# Substitutions in a minibinder against PriB

The starting design is an 82-residue minibinder that lays its beta sheet against strands and loops of the restart primosome assembly protein PriB from Tepidiphilus.

Target: MCNRVELDGVLISSRGLRYTPAGIPVFEGVLAHRSTQTEAGAERRIEFELGIKSLGECGRRLAELPLGTRIRCLGFLAARTLKSRTPILHITELRHMEGNEHG

Starting design: GSEEEAKKYIAETVKEVGKEILKNKKIKEGEKKLKELGLLPAPIRIHLGLYEFDLEYKGKDYFAEFYYDREKKKYEVDVELQ

Structure prediction before any mutation:
């Protein structure tokens, strides 16, 4: 069974960086997505916000990004908790990062 | 309020159980201890060392995460009502 998502979005929220007891970085935040997609020959504007989480080196890199950074990422969808029906995106790879200005 | 008191109890209790599991690696015994202390756990999930707890307490569902805060040099638990 596959569970692979490639997504572009803007990082609009971050909980900062946490660490597991073993020292693995843990990142949580929110990605805002806007695009135009073609479905059955018609264009449709798509807009949503999606919770994201990332553990390890990828999470540490995400935690370093300023809010407003545009990213392209790969990951998989999972429920945030056992009772939640709202999936979040677990980011496993950053393919591209772009912002208007960097310090 | 009573939600704030519940979150505080859950945070402290989960923190102690998480520390015990980290030391002895006995996850099932940790689940039993949570139950004895009034926190009805689903099986504890551990992913890359992040401990995730889905708990029922006094008829309400909570989610808790046990982690390490490097700035404070302390183990911490974040708790949210579901």
């Amino acid at each position: 069974m596959c569970n692979r998502v490639e997504l572009d979005g803007v990082l609009i929220s971050s909980r900062g960086l946490r660490y597991t007891p073993a020292g693995i970085p843990v990142f949580e935040g929110v990605l805002a997505h806007r695009s135009t997609q073609t479905e059955a020959g018609a264009e449709r504007r798509i807009e949503f916000e999606l919770g994201i989480k990332s553990l390890g080196e990828c999470g540490r890199r995400l935690a370093e990004l300023p809010l407003g950074t545009r990213i392209r990422c790969l990951g998989f969808l999972a429920a945030r908790t056992l009772k939640s029906r709202t999936p979040i995106l677990h980011i496993t790879e950053l393919r591209h990062m772009e912002g208007n200005e960097h310090g | 309020g009573s939600e704030e008191e519940a979150k505080k109890y859950i945070a402290e209790t989960v923190k102690e159980v998480g520390k015990e599991i980290l030391k002895n690696k006995k996850i099932k015994e940790g689940e039993k201890k949570l139950k004895e202390l009034g926190l009805l756990p689903a099986p504890i999930r551990i992913h890359l060392g992040l401990y995730e707890f889905d708990l029922e307490y006094k008829g309400k569902d909570y989610f808790a995460e046990f982690y390490y805060d490097r700035e404070k040099k302390k183990y911490e638990v974040d708790v949210e009502l579901q």

The binder's Y68 pairs backbone to backbone with the target's Y19. Hydrophobic side chains cover the target's P21, V26 and L55, while acidic ones meet its R15, R18, K53, R80 and K83. All structures and binding outcomes here are computed, not measured. Each design modifies the best one so far, called the incumbent.

## D to N at position 61, Y to K at 67, R to D at 70 and Y to H at 75

Does this design hold the target more tightly? Seemingly not; its predicted grip loosens. In the incumbent, D61 forms a salt bridge with the target's K83, while Y67, R70 and Y75 rest against the target's R18, Y19 and P21, respectively. The new design cannot be placed reliably, and no single substitution can be blamed.

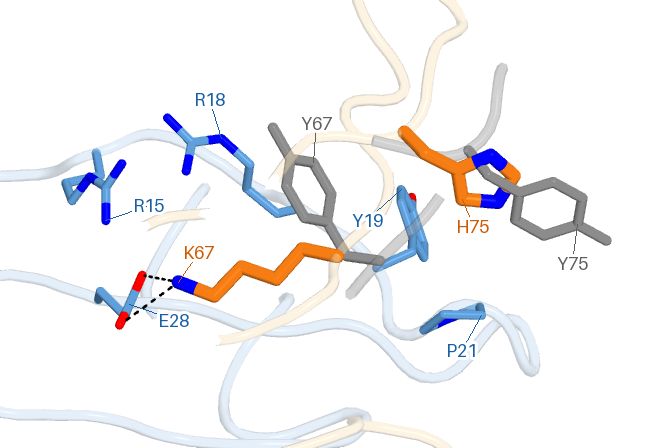
Y to K at position 67 and Y to H at 75 near the target's R18, Y19 and P21, with old side chains gray, new ones orange and target residues blue. In every panel, a dashed line is a polar contact in that particular model; only those that persist from model to model count as bonds in the text.

## R to K at position 70

Is R to K a gain or a loss? Seemingly neither; the prediction is a wash. This loop residue still leans on the target's Y19 but loses a hydrogen bond to the target's G23 backbone, suggesting that bond is dispensable. The incumbent stays.

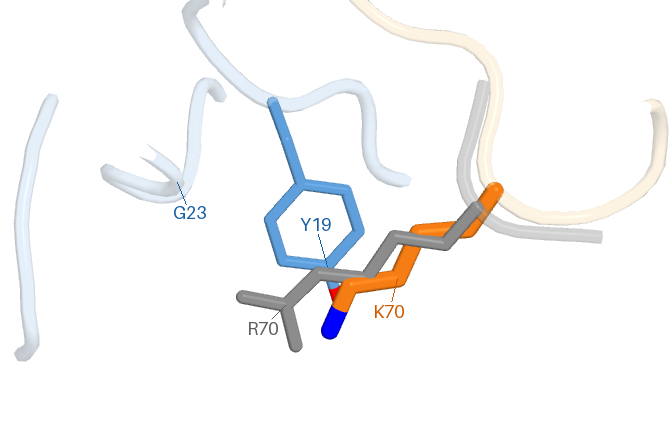
R to K at position 70 beside the target's Y19 and G23.

## F to L at position 63

Is F to L predicted to strengthen or weaken binding? To weaken it. The ring on strand 3 lies against the target's T81, and with the smaller leucine no dependable complex emerges. Reduced packing may be responsible, at least in this sequence.

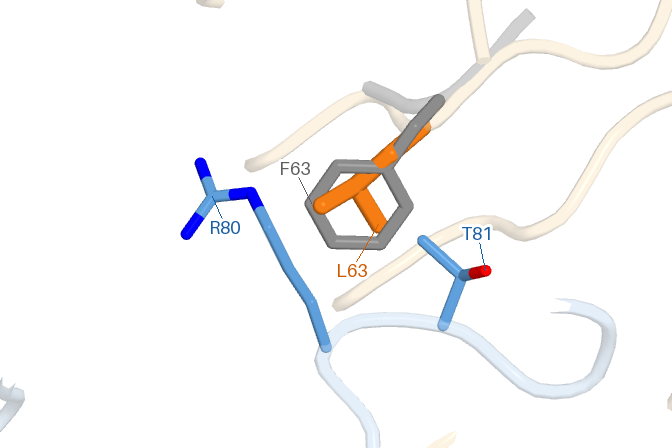
F to L at position 63 near the target's R80 and T81.

## G to K at position 49

Would G to K hurt how the binder sticks? Yes, it's predicted to hurt. The loop glycine grazes the target's T20 and P21, and the lysine design's placement is uncertain. A long, positive side chain may fit poorly against this turn.

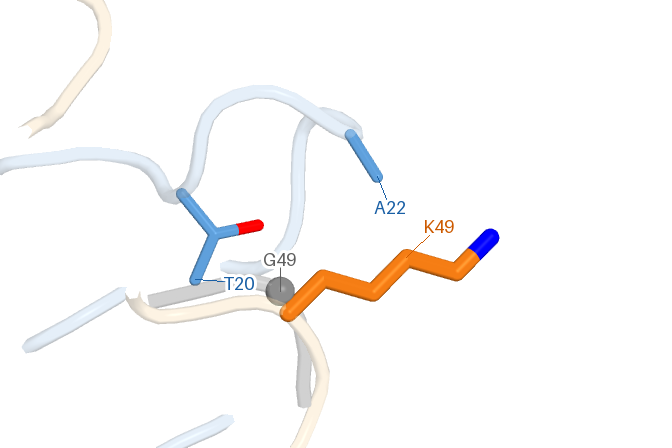
G to K at position 49 by the target's T20 and A22.

## E to V at position 65

Does E to V tighten the hold? Seemingly not; the modelled grip loosens. From strand 3, E65 forms salt bridges with the target's R15, R18 and K53, which probably outweigh repulsion from the target's E28. Valine cannot form them, and no trustworthy arrangement results.

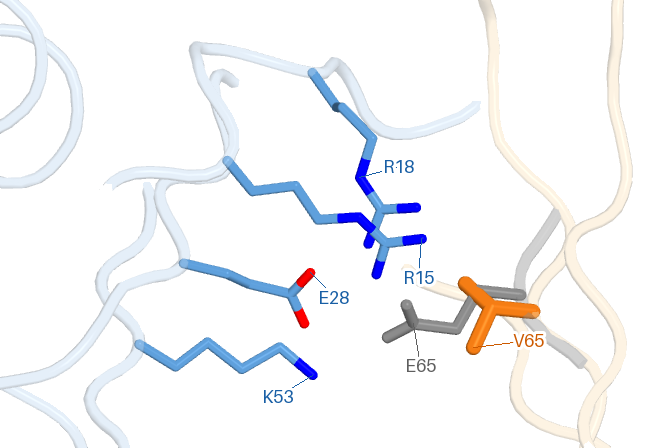
E to V at position 65 among the target's R15, R18, E28 and K53.

## D to E at position 54

Is D to E a gain or a loss? A predicted loss. D54, on strand 2, touches the target's L82 and hydrogen-bonds to its backbone. Glutamate keeps the charge but may be too long here, though the model is too uncertain to show this.

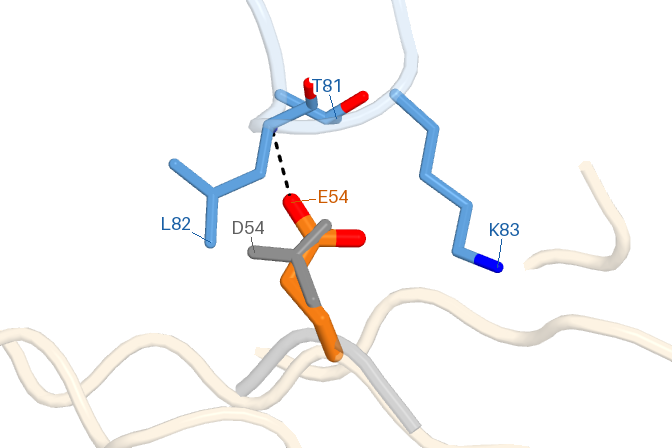
D to E at position 54 beside the target's T81, L82 and K83.

## A to S at position 42, D to G at 54, F to L at 63 and Y to A at 68

Are these substitutions predicted to strengthen or weaken binding? Neither; it stays about the same, and the incumbent remains. Positions 42 and 54 lose touch with the target's L82. A68 keeps the hydrogen bond to the target's Y19, which needs only backbone atoms. L63, unfavorable alone, here reaches the target's T81, so its effect seems to depend on context.

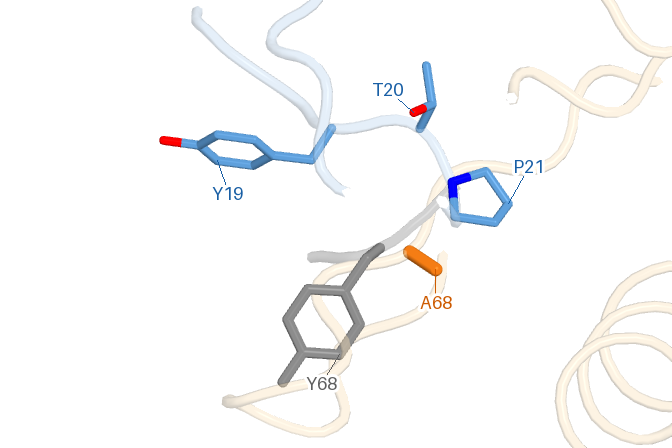
Y to A at position 68 along the target's Y19, T20 and P21.

## E to W at position 80

Would E to W hurt binding? Yes, it's expected to. The binder's E80, on strand 4, makes a salt bridge with the target's R80. Bulky, neutral tryptophan cannot replace that pairing, which may explain why this design finds no convincing fit.

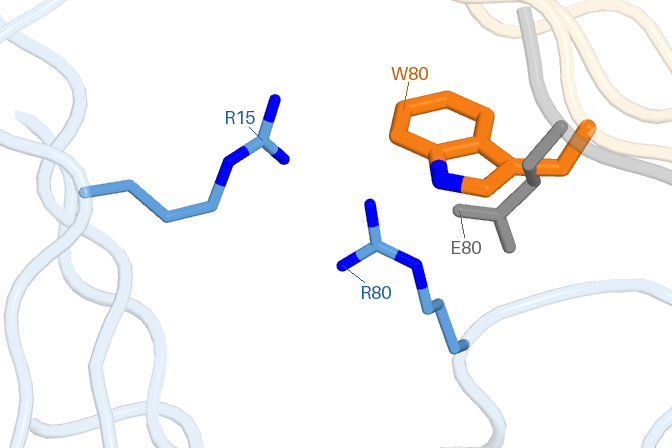
E to W at position 80 near the target's R15 and R80.

## F to I at position 53

Does F to I give a tighter hold? Seemingly yes, by a large predicted margin, making this the new incumbent. Neither side chain at this strand 2 position steadily touches the target, so the effect is probably indirect, perhaps through the sheet settling differently.

The binder's L48 gains contact with the target's I24, and L50 shifts from the target's V26 to T20. The binder's E65 trades the target's R18 for R80, while R70 gives up its bond to the target's G23.

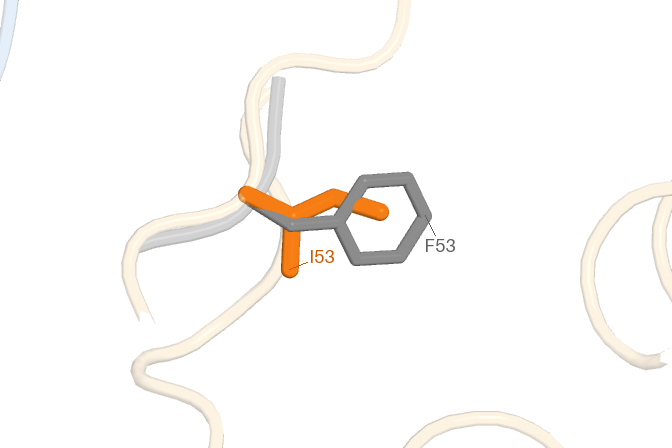
F to I at position 53, with no target residue near enough to draw.

## L to Y at position 50

Is L to Y a gain or a loss? A large predicted loss. L50, on strand 2, nestles against the target's T20 and L55. The tyrosine design has no reliable placement, and its larger, polar-tipped ring plausibly crowds this patch.

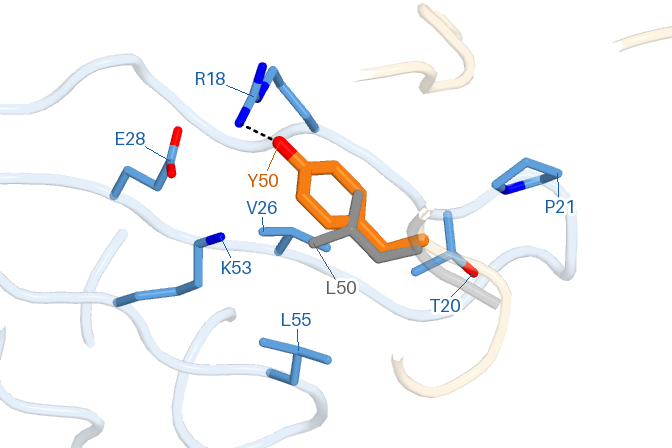
L to Y at position 50 near the target's T20, V26, K53 and L55.

## F to D at position 63

Is F to D predicted to strengthen or weaken binding? To weaken it greatly. The incumbent's F63 lies against the target's R80 and T81, but aspartate keeps only T81, and the binder's E65 also loses its bridge to R80. Even beside an arginine, this position seems to need packing surface more than negative charge.

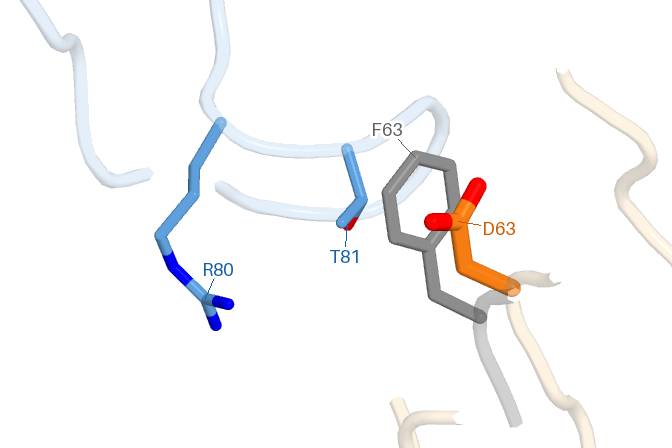
F to D at position 63 by the target's R80 and T81.

## Y to F at position 67

Would Y to F hurt binding? No, it's predicted to help, and this design becomes the incumbent. Without its hydroxyl, the strand 3 ring still covers the target's R18 and V26. The benefit may arise nearby: the binder's E76 gains a salt bridge with the target's R18, and the binder's R70 no longer sits close to the target's similarly charged R60.

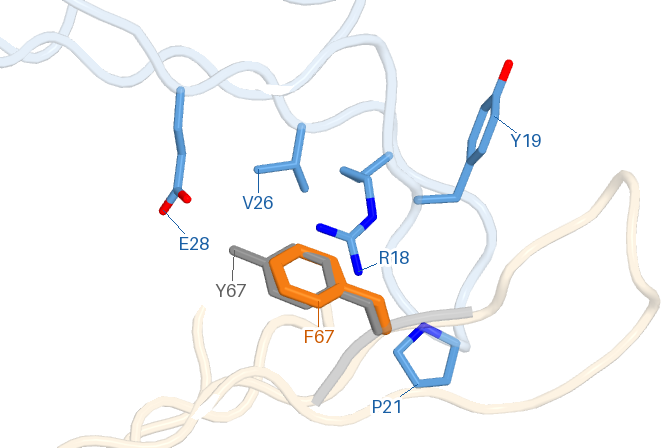
Y to F at position 67 beside the target's R18, Y19 and V26.

## G to N at position 49

Does G to N tighten the hold? Seemingly not; the predicted grip stays similar, so glycine remains. Asparagine settles against the target's T20, P21 and A22, hydrogen-bonding to T20 and the A22 backbone. Losses may offset this, as the binder's L48 drops a backbone bond to the target's T20, and D78 its bridge to the target's R15.

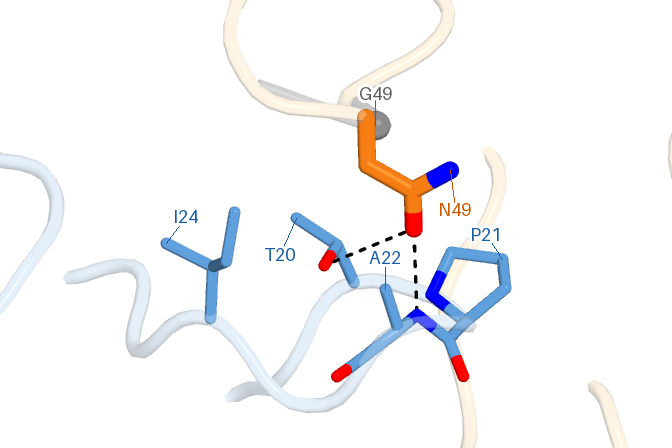
G to N at position 49 near the target's T20, P21 and A22.

## L to K at position 39, P to V at 43, G to N at 49 and R to F at 70

Is this combination a gain or a loss? A predicted gain, and all four substitutions enter the incumbent. V43, on strand 1, reaches the target's L82, which proline did not steadily touch. N49 again bonds to the target's T20 and A22, and F70 covers the target's G23 as well as Y19. Loop position 39 has no lasting target contact either way. The credit belongs to the group.

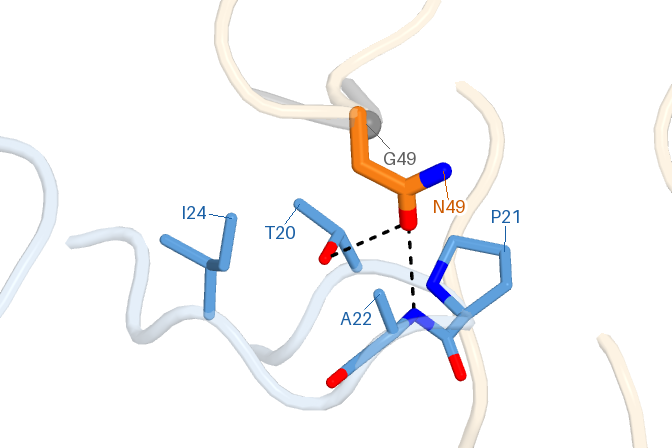
G to N at position 49, one of four substitutions, by the target's T20, P21 and A22.

## D to A at position 54

Is D to A predicted to strengthen or weaken binding? To weaken it sharply. Alanine still touches the target's L82 but cannot hydrogen-bond to its backbone, and the binder's F63 and E65 both lose the target's R80. The bond may steady this target loop in the incumbent, although an earlier combination tolerated glycine here.

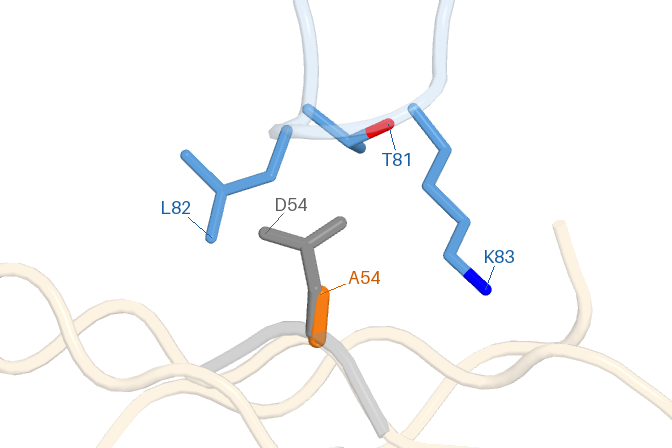
D to A at position 54 near the target's T81, L82 and K83.

## R to Y at position 45, L to H at 48, N to D at 49 and D to E at 78

Would these substitutions hurt binding? Yes, they're predicted to hurt badly. Y45, H48 and E78 keep their predecessors' partners, but D49 loses asparagine's hydrogen bonds and only brushes the target's P21 and A22. The binder's Y51 replaces L50 against the target's T20 and V26, and V43 leaves the target's L82. This rearrangement may be the cost, but it cannot be pinned on one substitution.

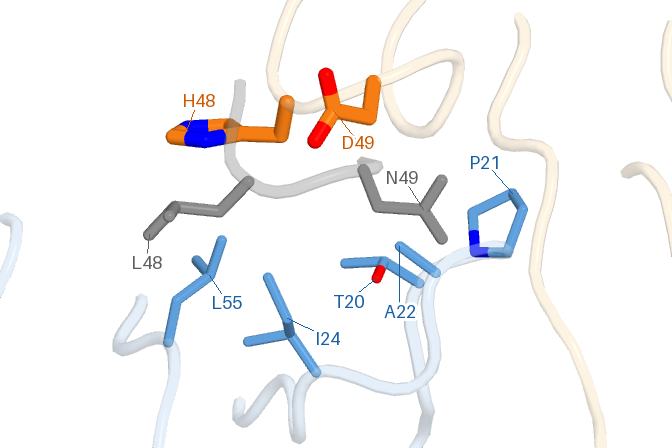
N to D at position 49 and L to H at 48 near the target's T20, A22 and L55.

## L to E at position 50

Does L to E give a tighter hold? Seemingly not; the predicted grip is far looser. Glutamate gains a salt bridge with the target's K53 but abandons its T20, V26 and L55, and the binder's F63 and E65 lose the target's R80. The new charge pair apparently cannot repay the lost hydrophobic packing.

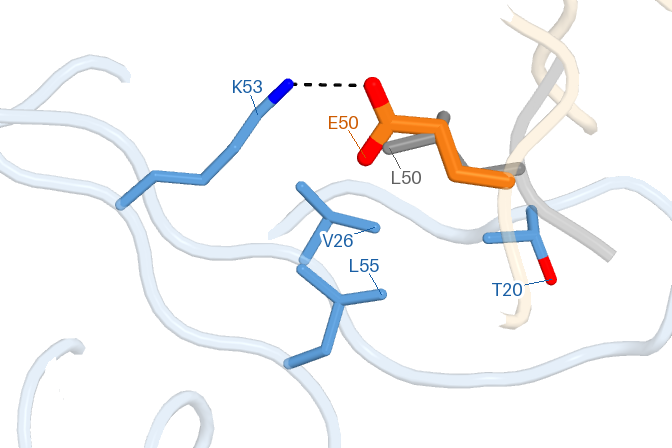
L to E at position 50 among the target's T20, V26, K53 and L55.

## L to N at position 48

Is L to N a gain or a loss? Seemingly neither; predicted binding is similar, and the incumbent stays. Asparagine touches the target's L55 as leucine does, suggesting that this loop position tolerates a polar side chain.

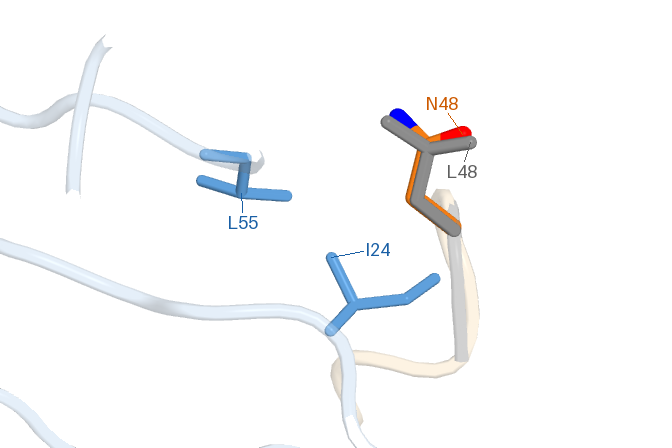
L to N at position 48 beside the target's I24 and L55.

## What PriB wants from a binder

The best design is predicted to bind far better than the start, with a confidently modelled interface. It carries F to I at position 53, Y to F at 67, and the group of L to K at 39, P to V at 43, G to N at 49 and R to F at 70.

Final design: GSEEEAKKYIAETVKEVGKEILKNKKIKEGEKKLKELGKLPAVIRIHLNLYEIDLEYKGKDYFAEFFYDFEKKKYEVDVELQ

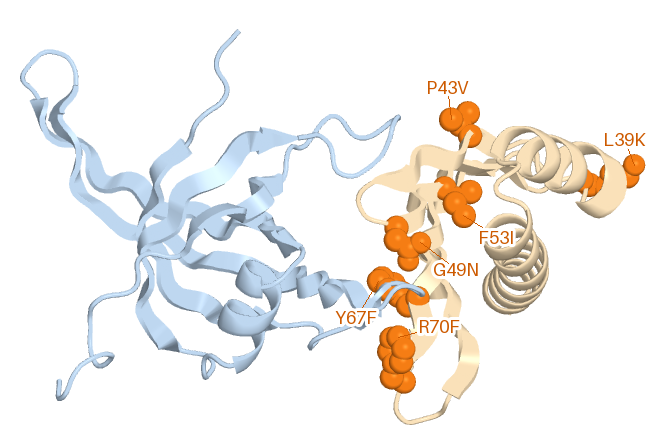
The final complex, with the target pale blue, the binder pale orange and side chains that differ from the start as orange spheres.

The predictions favor well-fitted hydrophobic side chains: leucine at binder position 50 against the target's T20, V26 and L55, phenylalanine at 63 against its R80 and T81, and phenylalanine at 67 over its R18. Isoleucine at 53 is strongly favored without steadily touching the target.

They also favor glutamates at binder positions 65 and 80 facing the target's K53 and R80, and aspartate at 54 for the target's L82 backbone. The binder's K39, V43, N49 and F70 are supported only as a set, while position 48 and the side chain at 68 appear more forgiving.

They disfavor tyrosine or glutamate at binder position 50, lysine at 49, hydrophobic replacements at 65 or 80, and the lone substitutions tried at 54 and 63.